Interviewer: An arginine next to the C-terminus stands out in this site, on a 2Fe-2S ferredoxin-type domain-containing protein from Alphaproteobacteria. The binder is an antibody Fv, numbered sequentially along each chain.

The target is: MSTIHLTFVDAAGGHHVISGVSPGRTLMEAGRENGISGILVDCGGACACATCHVHVEPEWLAELGGPNDLESSMLDLEEALQDNSRLSCQVPLTEAMDGLIVWVPRR

The starting Fv is: VH: QVQLVQSGAEVKKPGASVKVSCKAFGYTSLKYPVHWVRQAPGQGLEWVGWIFLDDGETNYAQKFQGRVTMTRDTSISTAYMELSRLRSDDTAVYYCARNLDTSSYFDIWGQGTMVTVSS VL: DIQMTQSPSSVSASVGDRVTIACRASESIYTALNWYQQRPGKAPQLLIYAASKLYSGVPSRFSGSGSGTDFTLTINSLQPEDFATYYCQQKFHSHRTFGGGTKLEIK

This is the structural model for those sequences.
């Protein structure tokens, strides 16, 4: 199983590329383990908070699919909610996500 | 939908300052920066800097550091760019630009503000 | 700052021609490159984002390619409305920088 690379874009437009990511990890885990600031995980990824909120690059929305009801309920509490919002702890990475780009909203 | 409307043209003498405004109409997020870009007559595009409207955080191109100040007034959805100690080579059209959503490209531009610096 | 070098600075071409414009970054920007078209007296307009993706409403005769440091904008079957100046812009770093521009003139 091949590793993938991901890009986290900060609110100012700075791109932070992470390589060597193993599928099966969550997007949140990849971001935290690689020092991406702005991804907070107050609930440890239990989907009981929305501190791992990201915006998915629009062209990637079809690949990731939408949030389930629990994730949607947590996202609805967010000031930065958009149509492309996801909780990164609820996005398991797959090989098809090689090159995925997400935005870390400004808090 | 969303529009950026800039203040009118300015004529200034060398040594003066100019302040250009950029007002957003329609829904815009304060969590993405407003960028300023200028273009001297017959020349290319030159990035000046950005400002976040929520807390006023700024970042300026090295060429303008010390002469440019970007501010904002969130109550009227307006960003400002002030350039001091003007000289003739500051004559340019000054644009504000930003994105609509999570993109990092400039798909919304103001109409531009001509600043003329002449003796 | 990332320097963007654009060539040629001008090109003369006829309607129906195929035109290629090059842009080189001083360091890898992956695919974080935009192309803009500017007509005289107007603000720039986005053509291509992410090096190769066509912005909404842009005719399919425009295409972009490249990654890393070397990028190309191609216009197939040039039309009268395509006579304008074209700029590349890197979006990899929050300090955005533009190429010097390529003026496309009618022959």
């Amino acid at each position: 199983m091949s590793t993938i690379h991901l890009t986290f874009v900060d609110a100012a437009g700075g791109h932070h590329v992470i390589s060597g990511v193993s599928p099966g990890r969550t997007l949140m885990e990849a971001g935290r383990e690689n020092g991406i600031s702005g991804i907070l995980v107050d609930c440890g990824g239990a989907c009981a908070c929305a501190t791992c909120h990201v915006h998915v690059e629009p062209e990637w929305l079809a690949e990731l699919g939408g949030p389930n009801d629990l994730e949607s309920s947590m996202l609805d509490l967010e000031e930065a909610l958009q149509d492309n919002s996801r909780l990164s702890c609820q996005v398991p990475l797959t090989e098809a996500m090689d090159g995925l780009i997400v935005w870390v909203p400004r808090r | 939908q969303v529009q950026l409307v800039q203040s009118g043209a300015e004529v200034k003498k060398p040594g003066a300052s100019v302040k250009v405004s950029c007002k957003a109409f329609g829904y815009t997020s304060l969590k993405y920066p407003v960028h300023w870009v200028r273009q001297a007559p017959g020349q290319g595009l030159e990035w000046v800097g950005w400002i976040f409207l929520d807390d006023g955080e700024t970042n300026y191109a090295q060429k303008f550091q010390g002469r440019v100040t970007m501010t904002r007034d969130t109550s009227i959805s307006t960003a400002y760019m002030e350039l001091s100690r003007l000289r003739s080579d500051d004559t340019a059209v000054y644009y504000c630009a930003r994105n609509l959503d999570t993109s990092s490209y400039f798909d919304i531009w103001g109409q531009g503000t001509m600043v003329t610096v002449s003796s | 700052d990332i320097q963007m070098t654009q060539s040629p600075s001008s090109v003369s071409a006829s309607v129906g021609d195929r035109v290629t414009i090059a842009c080189r970054a001083s360091e890898s920007i992956y695919t974080a490159l935009n192309w803009y078209q500017q007509r005289p007296g107007k603000a720039p307009q986005l053509l291509i984002y992410a090096a190769s993706k066509l912005y909404s409403g842009v005719p399919s005769r425009f295409s972009g390619s490249g990654s890393g440091t070397d990028f190309t904008l191609t216009i197939n079957s040039l039309q009268p409305e395509d006579f304008a100046t074209y700029y590349c812009q890197q979006k990899f770093h929050s300090h955005r920088t533009f190429g010097g521009g390529t003026k496309l003139e009618i022959k």

How do they meet?

Designer: That arginine, target Arg106, forms salt bridges with VH Asp54, Asp55 and Glu57. VH also covers target Ala11, Ala12, His55 and Trp103, while VL meets target His15 and Val17. All structures and binding effects here are computed, and none has been checked by experiment. Each variant is compared with the parent, the best design so far.

Interviewer: What does VL Phe92 to Leu do in CDR-L3?

Designer: The modelled interaction gets weaker. Phenylalanine lies against target His15 and Val17. Leucine keeps the packing and main-chain pairing with His15, but loses Val17 and another hydrogen bond to His15. Those losses may contribute, though they don't establish that a ring is required.

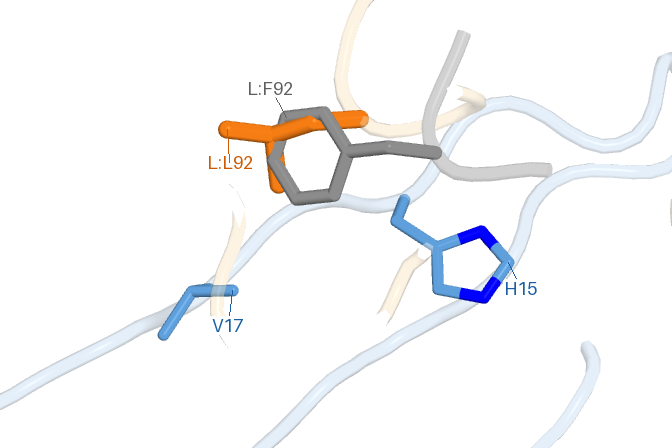
VL Phe92 to Leu beside target His15 and Val17, with the old side chain gray, the new one orange and target residues blue. Only one of the repeated predictions is pictured each time, with dashes for its possible hydrogen bonds; the discussion ignores those that don't recur across predictions.

Interviewer: And its neighbor, VL Lys91 to Val?

Designer: The predicted effect is positive, and this becomes the parent. Either residue hydrogen-bonds to target His15 through its backbone. The difference appears at VL Arg96, which now touches target Gly13 and bonds to its backbone. A compact, uncharged valine may help the loop settle.

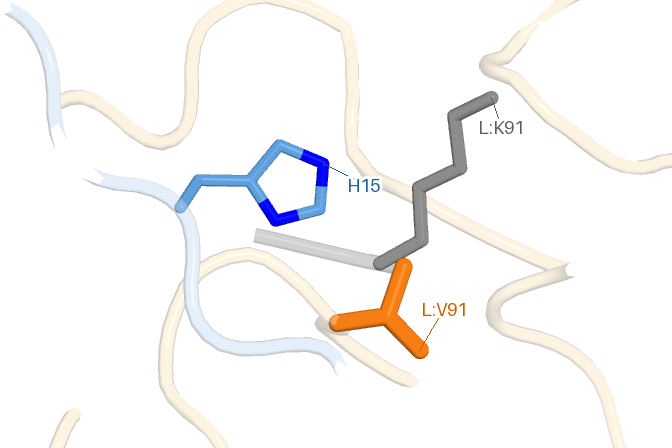
VL Lys91 to Val, shown with target His15.

Interviewer: How about VH Ser104 to Gly in CDR-H3, together with VL Ser94 to Tyr in CDR-L3?

Designer: The pair underperforms in silico. VL Ser94 rests on target Ala12, whereas the bulkier tyrosine only grazes Ala12 and Gly14. VH position 104 makes little contact either way. VL Arg96 shifts from target Gly13 to Ala12, and VH Thr102 loses its hydrogen bond to target His55. Neither substitution can be blamed alone.

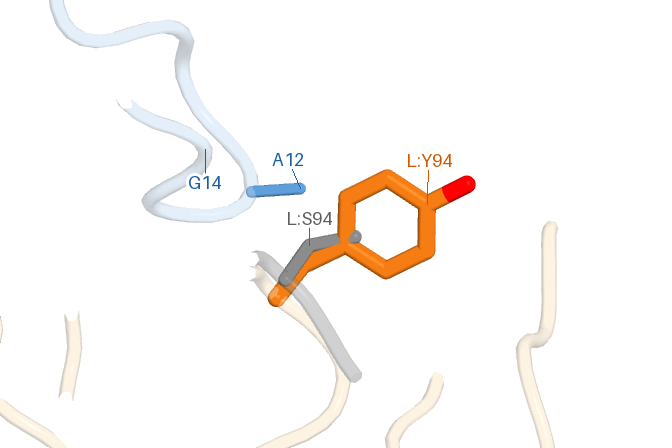
VL Ser94 to Tyr near target Ala12 and Gly14.

Interviewer: What happens with VL Phe92 to Ala?

Designer: The prediction is about unchanged, so the parent stays. Alanine gives up target Val17 and the hydrogen bonds to His15. Among other shifts, VH Pro33 gains contact with target Ala12, and VH Ser104 bonds to the target Gly13 backbone, which might compensate. Losing Val17 therefore can't by itself explain the leucine result.

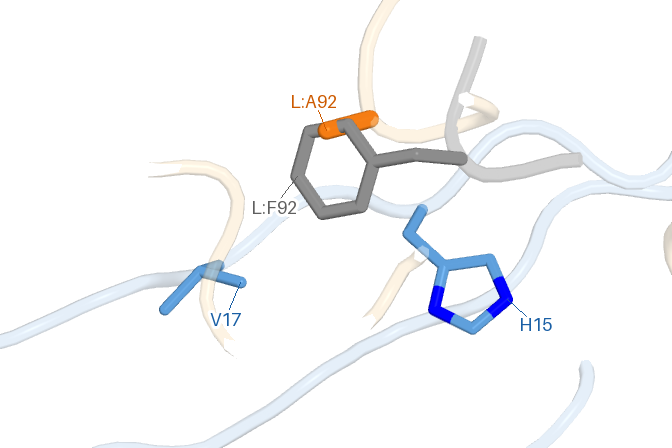
VL Phe92 to Ala beside target His15 and Val17.

Interviewer: And VL Phe92 to Gln?

Designer: Its predicted effect is negative. Like leucine, glutamine keeps main-chain pairing with target His15 and loses Val17, and here VL Ser94 also leaves target Ala12. Alanine retains less at this position yet fares better, so the local contacts don't explain the order.

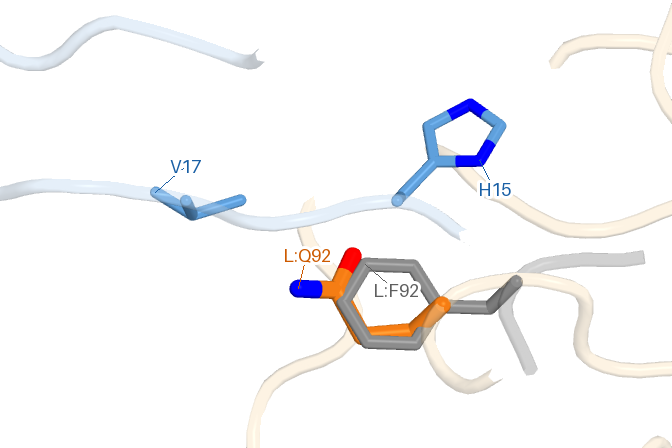
VL Phe92 to Gln, with target His15 and Val17.

Interviewer: In CDR-H1, what comes of VH Lys31 to His?

Designer: It performs on a par with the parent in silico and isn't kept. Lysine lies along target Arg106 and bonds to the Arg107 backbone, while histidine sits against target Ala80. VH Thr102 also switches its hydrogen bond from target His55 to Asn84. It looks like an even trade.

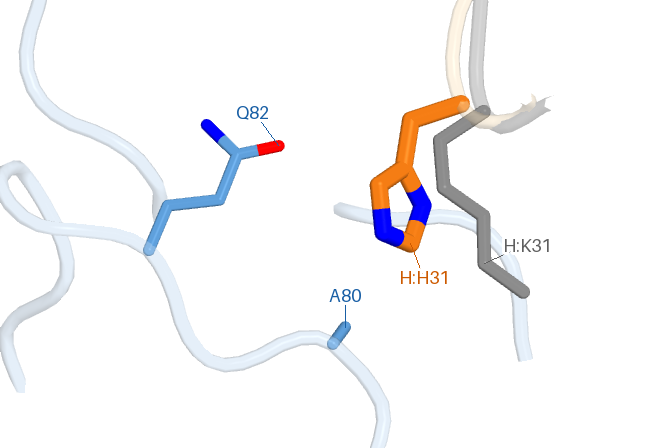
VH Lys31 to His near target Ala80 and Gln82, with the old binder overlaid on the new pose.

Interviewer: What about VH Glu57 to Trp in CDR-H2?

Designer: The modelled interaction gets much weaker. Tryptophan reaches target Ala11 and Ala12 but sacrifices the salt bridge to Arg106. VH Asp54 also stops packing against that arginine, and VH Thr102 loses its bond to target His55. Nonpolar contact seems a poor replacement for a matched charge here.

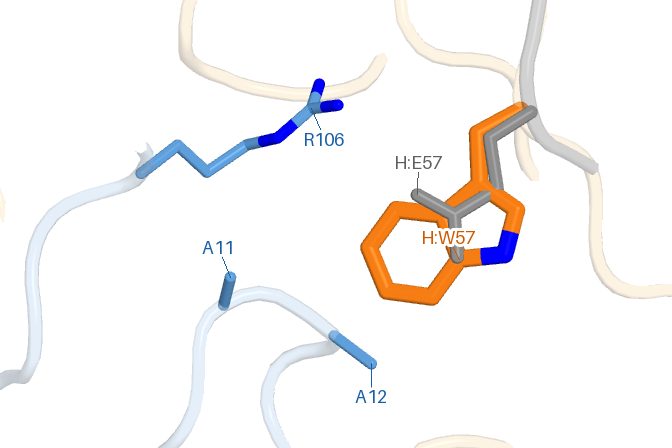
VH Glu57 to Trp near target Ala11, Ala12 and Arg106, with the old binder overlaid on the new pose.

Interviewer: How does VH Pro33 to Leu fare in CDR-H1?

Designer: It underperforms badly in silico. Proline only brushes target Ala11, and leucine finds no lasting contact. However, VH Phe52 comes away from target Ala11 and Ala12, and VH Lys31 loses its packing against target Arg106. I infer that the small, rigid proline helps position these residues.

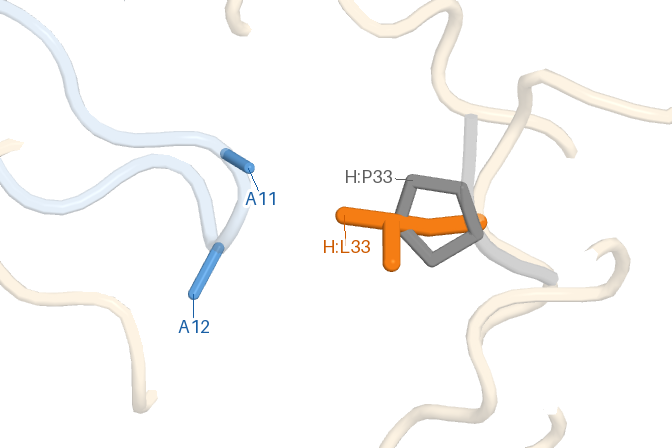
VH Pro33 to Leu near target Ala11 and Ala12, with the old binder overlaid on the new pose.

Interviewer: And VH Asp54 to Pro in CDR-H2?

Designer: The predicted effect is strongly negative. Aspartate lies against target Arg106 and pairs with its charge. The variant can't be placed reliably on the target, so its contacts are unknown. Proline removes the charge and restricts the backbone, and either could matter.

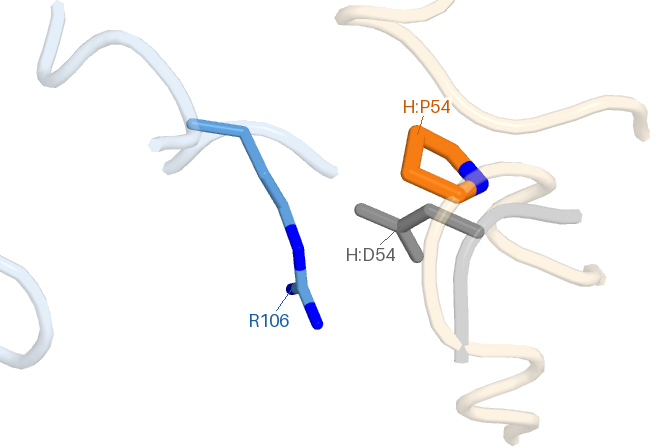
VH Asp54 to Pro, shown with target Arg106.

Interviewer: What does VL His93 to Gly do in CDR-L3?

Designer: The modelled interaction gets much stronger, making this the new parent. Histidine has no stable target contact, whereas glycine pairs backbone to backbone with target His15, as VL Val91 and Phe92 each give up a bond to it. VH Ser104 engages target Gly13 and VH Pro33 meets target Ala12, though VH Thr102 loses its bond to target His55. Glycine's flexibility plausibly lets the loop fit the target strand better.

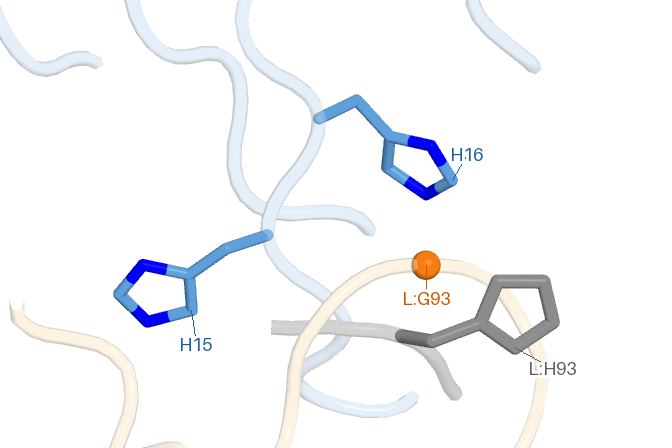
VL His93 to Gly near target His15 and His16, with the old binder overlaid on the new pose.

Interviewer: How about VH Lys31 to Arg with VH Thr102 to Glu, in CDR-H1 and CDR-H3?

Designer: This variant outperforms the parent in silico, and both substitutions carry forward. Arginine keeps lysine's contact with target Arg106, adding a bond to its backbone, a salt bridge to target Glu79 and packing against Ala80. Glutamate keeps threonine's contact with target Trp103 while also touching and hydrogen-bonding to His55. Longer reach may help both, but their contributions can't be separated.

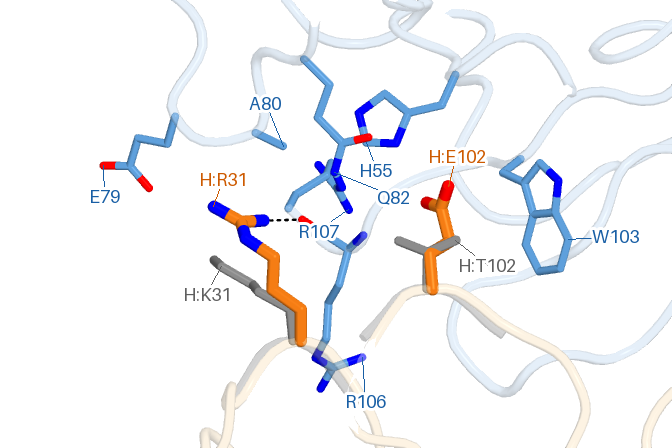
VH Lys31 to Arg and Thr102 to Glu among target His55, Glu79, Ala80, Trp103 and Arg106.

Interviewer: What follows from VH Arg31 to Met plus VH Tyr32 to Ile?

Designer: The predicted effect is neutral, and the parent stays. Methionine still lies against target Arg106 but loses Ala80 and arginine's polar contacts. Isoleucine drops tyrosine's faint touch on target Ala11. The salt bridge to target Glu79 appears dispensable.

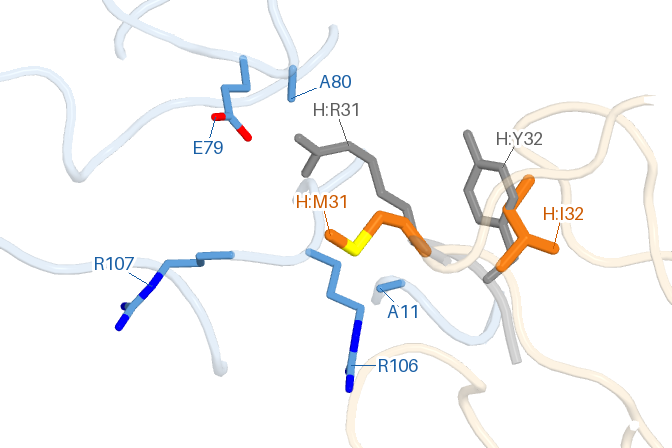
VH Arg31 to Met and Tyr32 to Ile near target Ala11, Glu79, Ala80 and Arg106.

Interviewer: And VH Arg31 to Glu plus VH Tyr32 to Phe?

Designer: The modelled interaction holds about level, so neither is adopted. Glutamate loses arginine's bonds and merely skims target Ala11, Ala80 and Arg106. Phenylalanine grazes Ala11 as tyrosine does. Tolerance of a charge reversal suggests that VH position 31 carries little of the load.

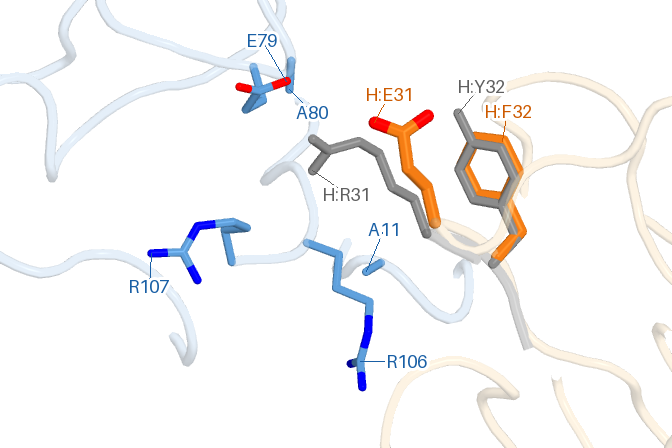
VH Arg31 to Glu and Tyr32 to Phe near target Ala11, Glu79, Ala80 and Arg106.

Interviewer: Back in CDR-L3, what about VL Phe92 to His?

Designer: It roughly ties in silico, and phenylalanine stays. The smaller, more polar ring keeps contact with target Val17 and lets go of His15, apparently at little cost.

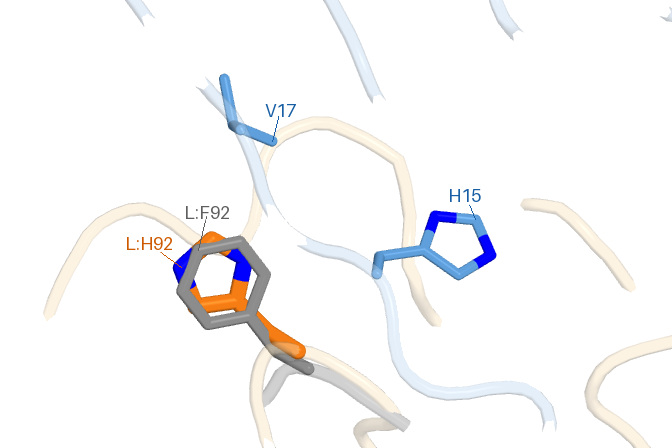
VL Phe92 to His beside target His15 and Val17.

Interviewer: How does VL Phe92 to Leu fare on the current parent?

Designer: There is little predicted change, and it isn't kept. Leucine touches target His15 and loses Val17. The same substitution underperforms on the starting design, so context matters. Perhaps VL position 92 is less sensitive once VL Gly93 supplies backbone pairing.

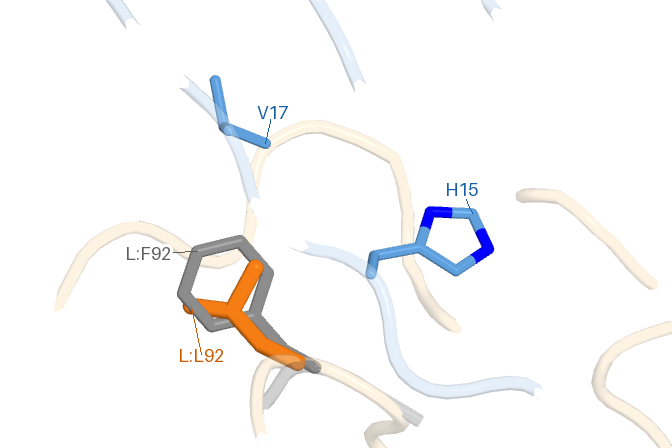
VL Phe92 to Leu, shown with target His15 and Val17.

Interviewer: And VL Arg96 to Trp, in the same loop?

Designer: The modelled interaction is much the same, leaving the parent in place. Arginine bonds to the backbone of target Ala12, while tryptophan spreads over Ala12, Gly13 and Gly14. Covering these small residues with a flat ring may offset the lost bond.

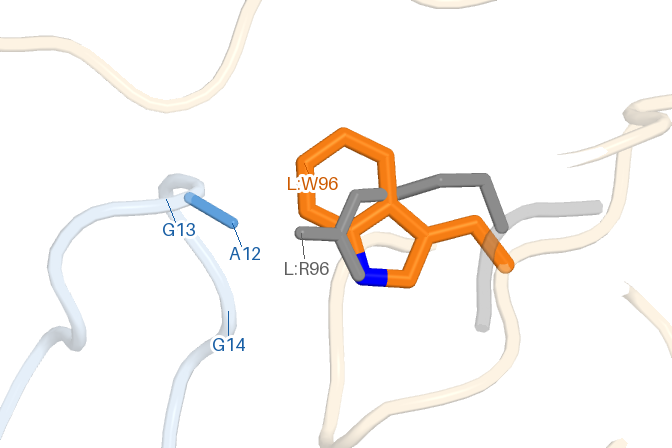
VL Arg96 to Trp near target Ala12, Gly13 and Gly14.

Interviewer: What do VH Ser103 to Asp and VH Ser104 to Gly do in CDR-H3?

Designer: Together they underperform by a wide margin in silico. Ser104 hydrogen-bonds to target His15 and the Gly13 backbone, but glycine has no hydroxyl and scarcely reaches Gly13. VH position 103 stays peripheral, and a new backbone bond from VH Glu102 to target Trp103 doesn't rescue the pair. The missing hydroxyl is a plausible cause, though the added charge could also contribute.

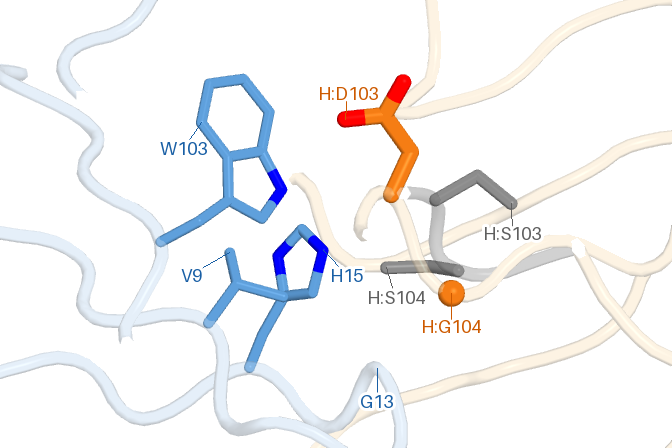
VH Ser103 to Asp and Ser104 to Gly near target Val9, Gly13, His15 and Trp103.

Interviewer: What about VL Tyr30 to Val in CDR-L1, with VL Arg96 to Leu?

Designer: The predicted effect is roughly neutral, so the parent stands. Tyrosine covers target His5 and Val17, whereas the shorter valine hardly reaches Val17. Leucine loses arginine's bond to target Ala12 and finds no steady partner. The contacts don't explain why these losses are tolerated.

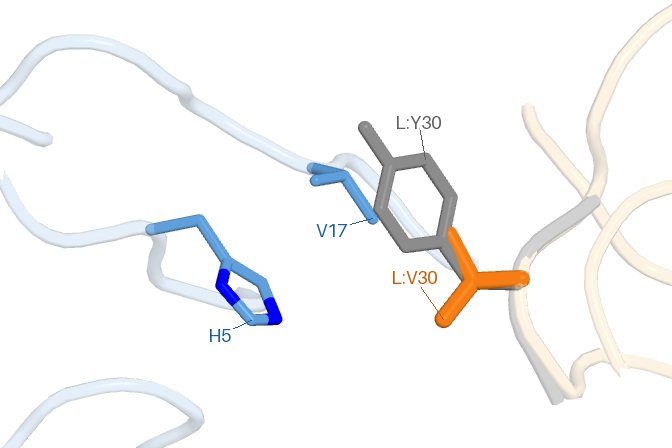
VL Tyr30 to Val beside target His5 and Val17.

Interviewer: Which design comes out best overall?

Designer: The one combining VL Lys91 to Val, VL His93 to Gly, VH Lys31 to Arg and VH Thr102 to Glu. It far outperforms the start in silico, and its interface is predicted with confidence.

Its sequence is: VH: QVQLVQSGAEVKKPGASVKVSCKAFGYTSLRYPVHWVRQAPGQGLEWVGWIFLDDGETNYAQKFQGRVTMTRDTSISTAYMELSRLRSDDTAVYYCARNLDESSYFDIWGQGTMVTVSS VL: DIQMTQSPSSVSASVGDRVTIACRASESIYTALNWYQQRPGKAPQLLIYAASKLYSGVPSRFSGSGSGTDFTLTINSLQPEDFATYYCQQVFGSHRTFGGGTKLEIK

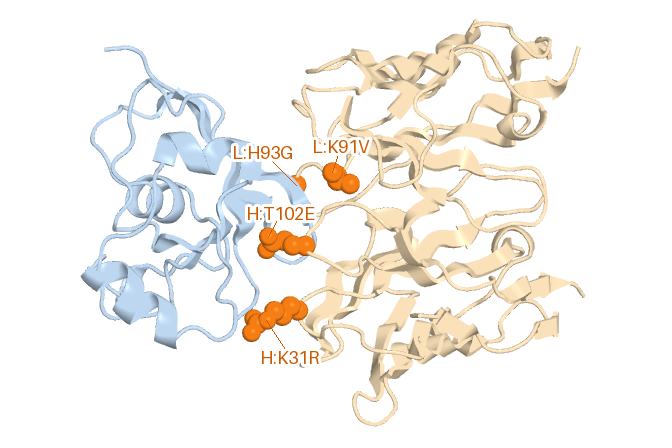
The whole final complex, with the target pale blue, the binder pale orange and side chains that differ from the start as orange spheres.

Interviewer: So what does this target want from a binder?

Designer: The predictions favor acidic side chains around target Arg106, especially VH Asp54 and Glu57, with VH Asp55 alongside. Against target Ala11 and Ala12, the best design keeps the aromatic patch of VH Trp50 and Phe52, with compact VH Pro33 nearby.

At target His15, they favor backbone pairing from CDR-L3, with valine at VL 91 and glycine at VL 93, plus a small hydrogen-bonding side chain at VH 104. VH Glu102, facing target His55 and Trp103, is favored together with VH Arg31. VH 31 and 32 and VL 30 and 96 tolerate the replacements tried, while tolerance at VL 92 depends on the residue and the background.

The predictions argue against tryptophan or proline in place of the CDR-H2 acids, and against leucine at VH 33. Glycine at VH 104 also looks risky, although it only appears alongside another substitution.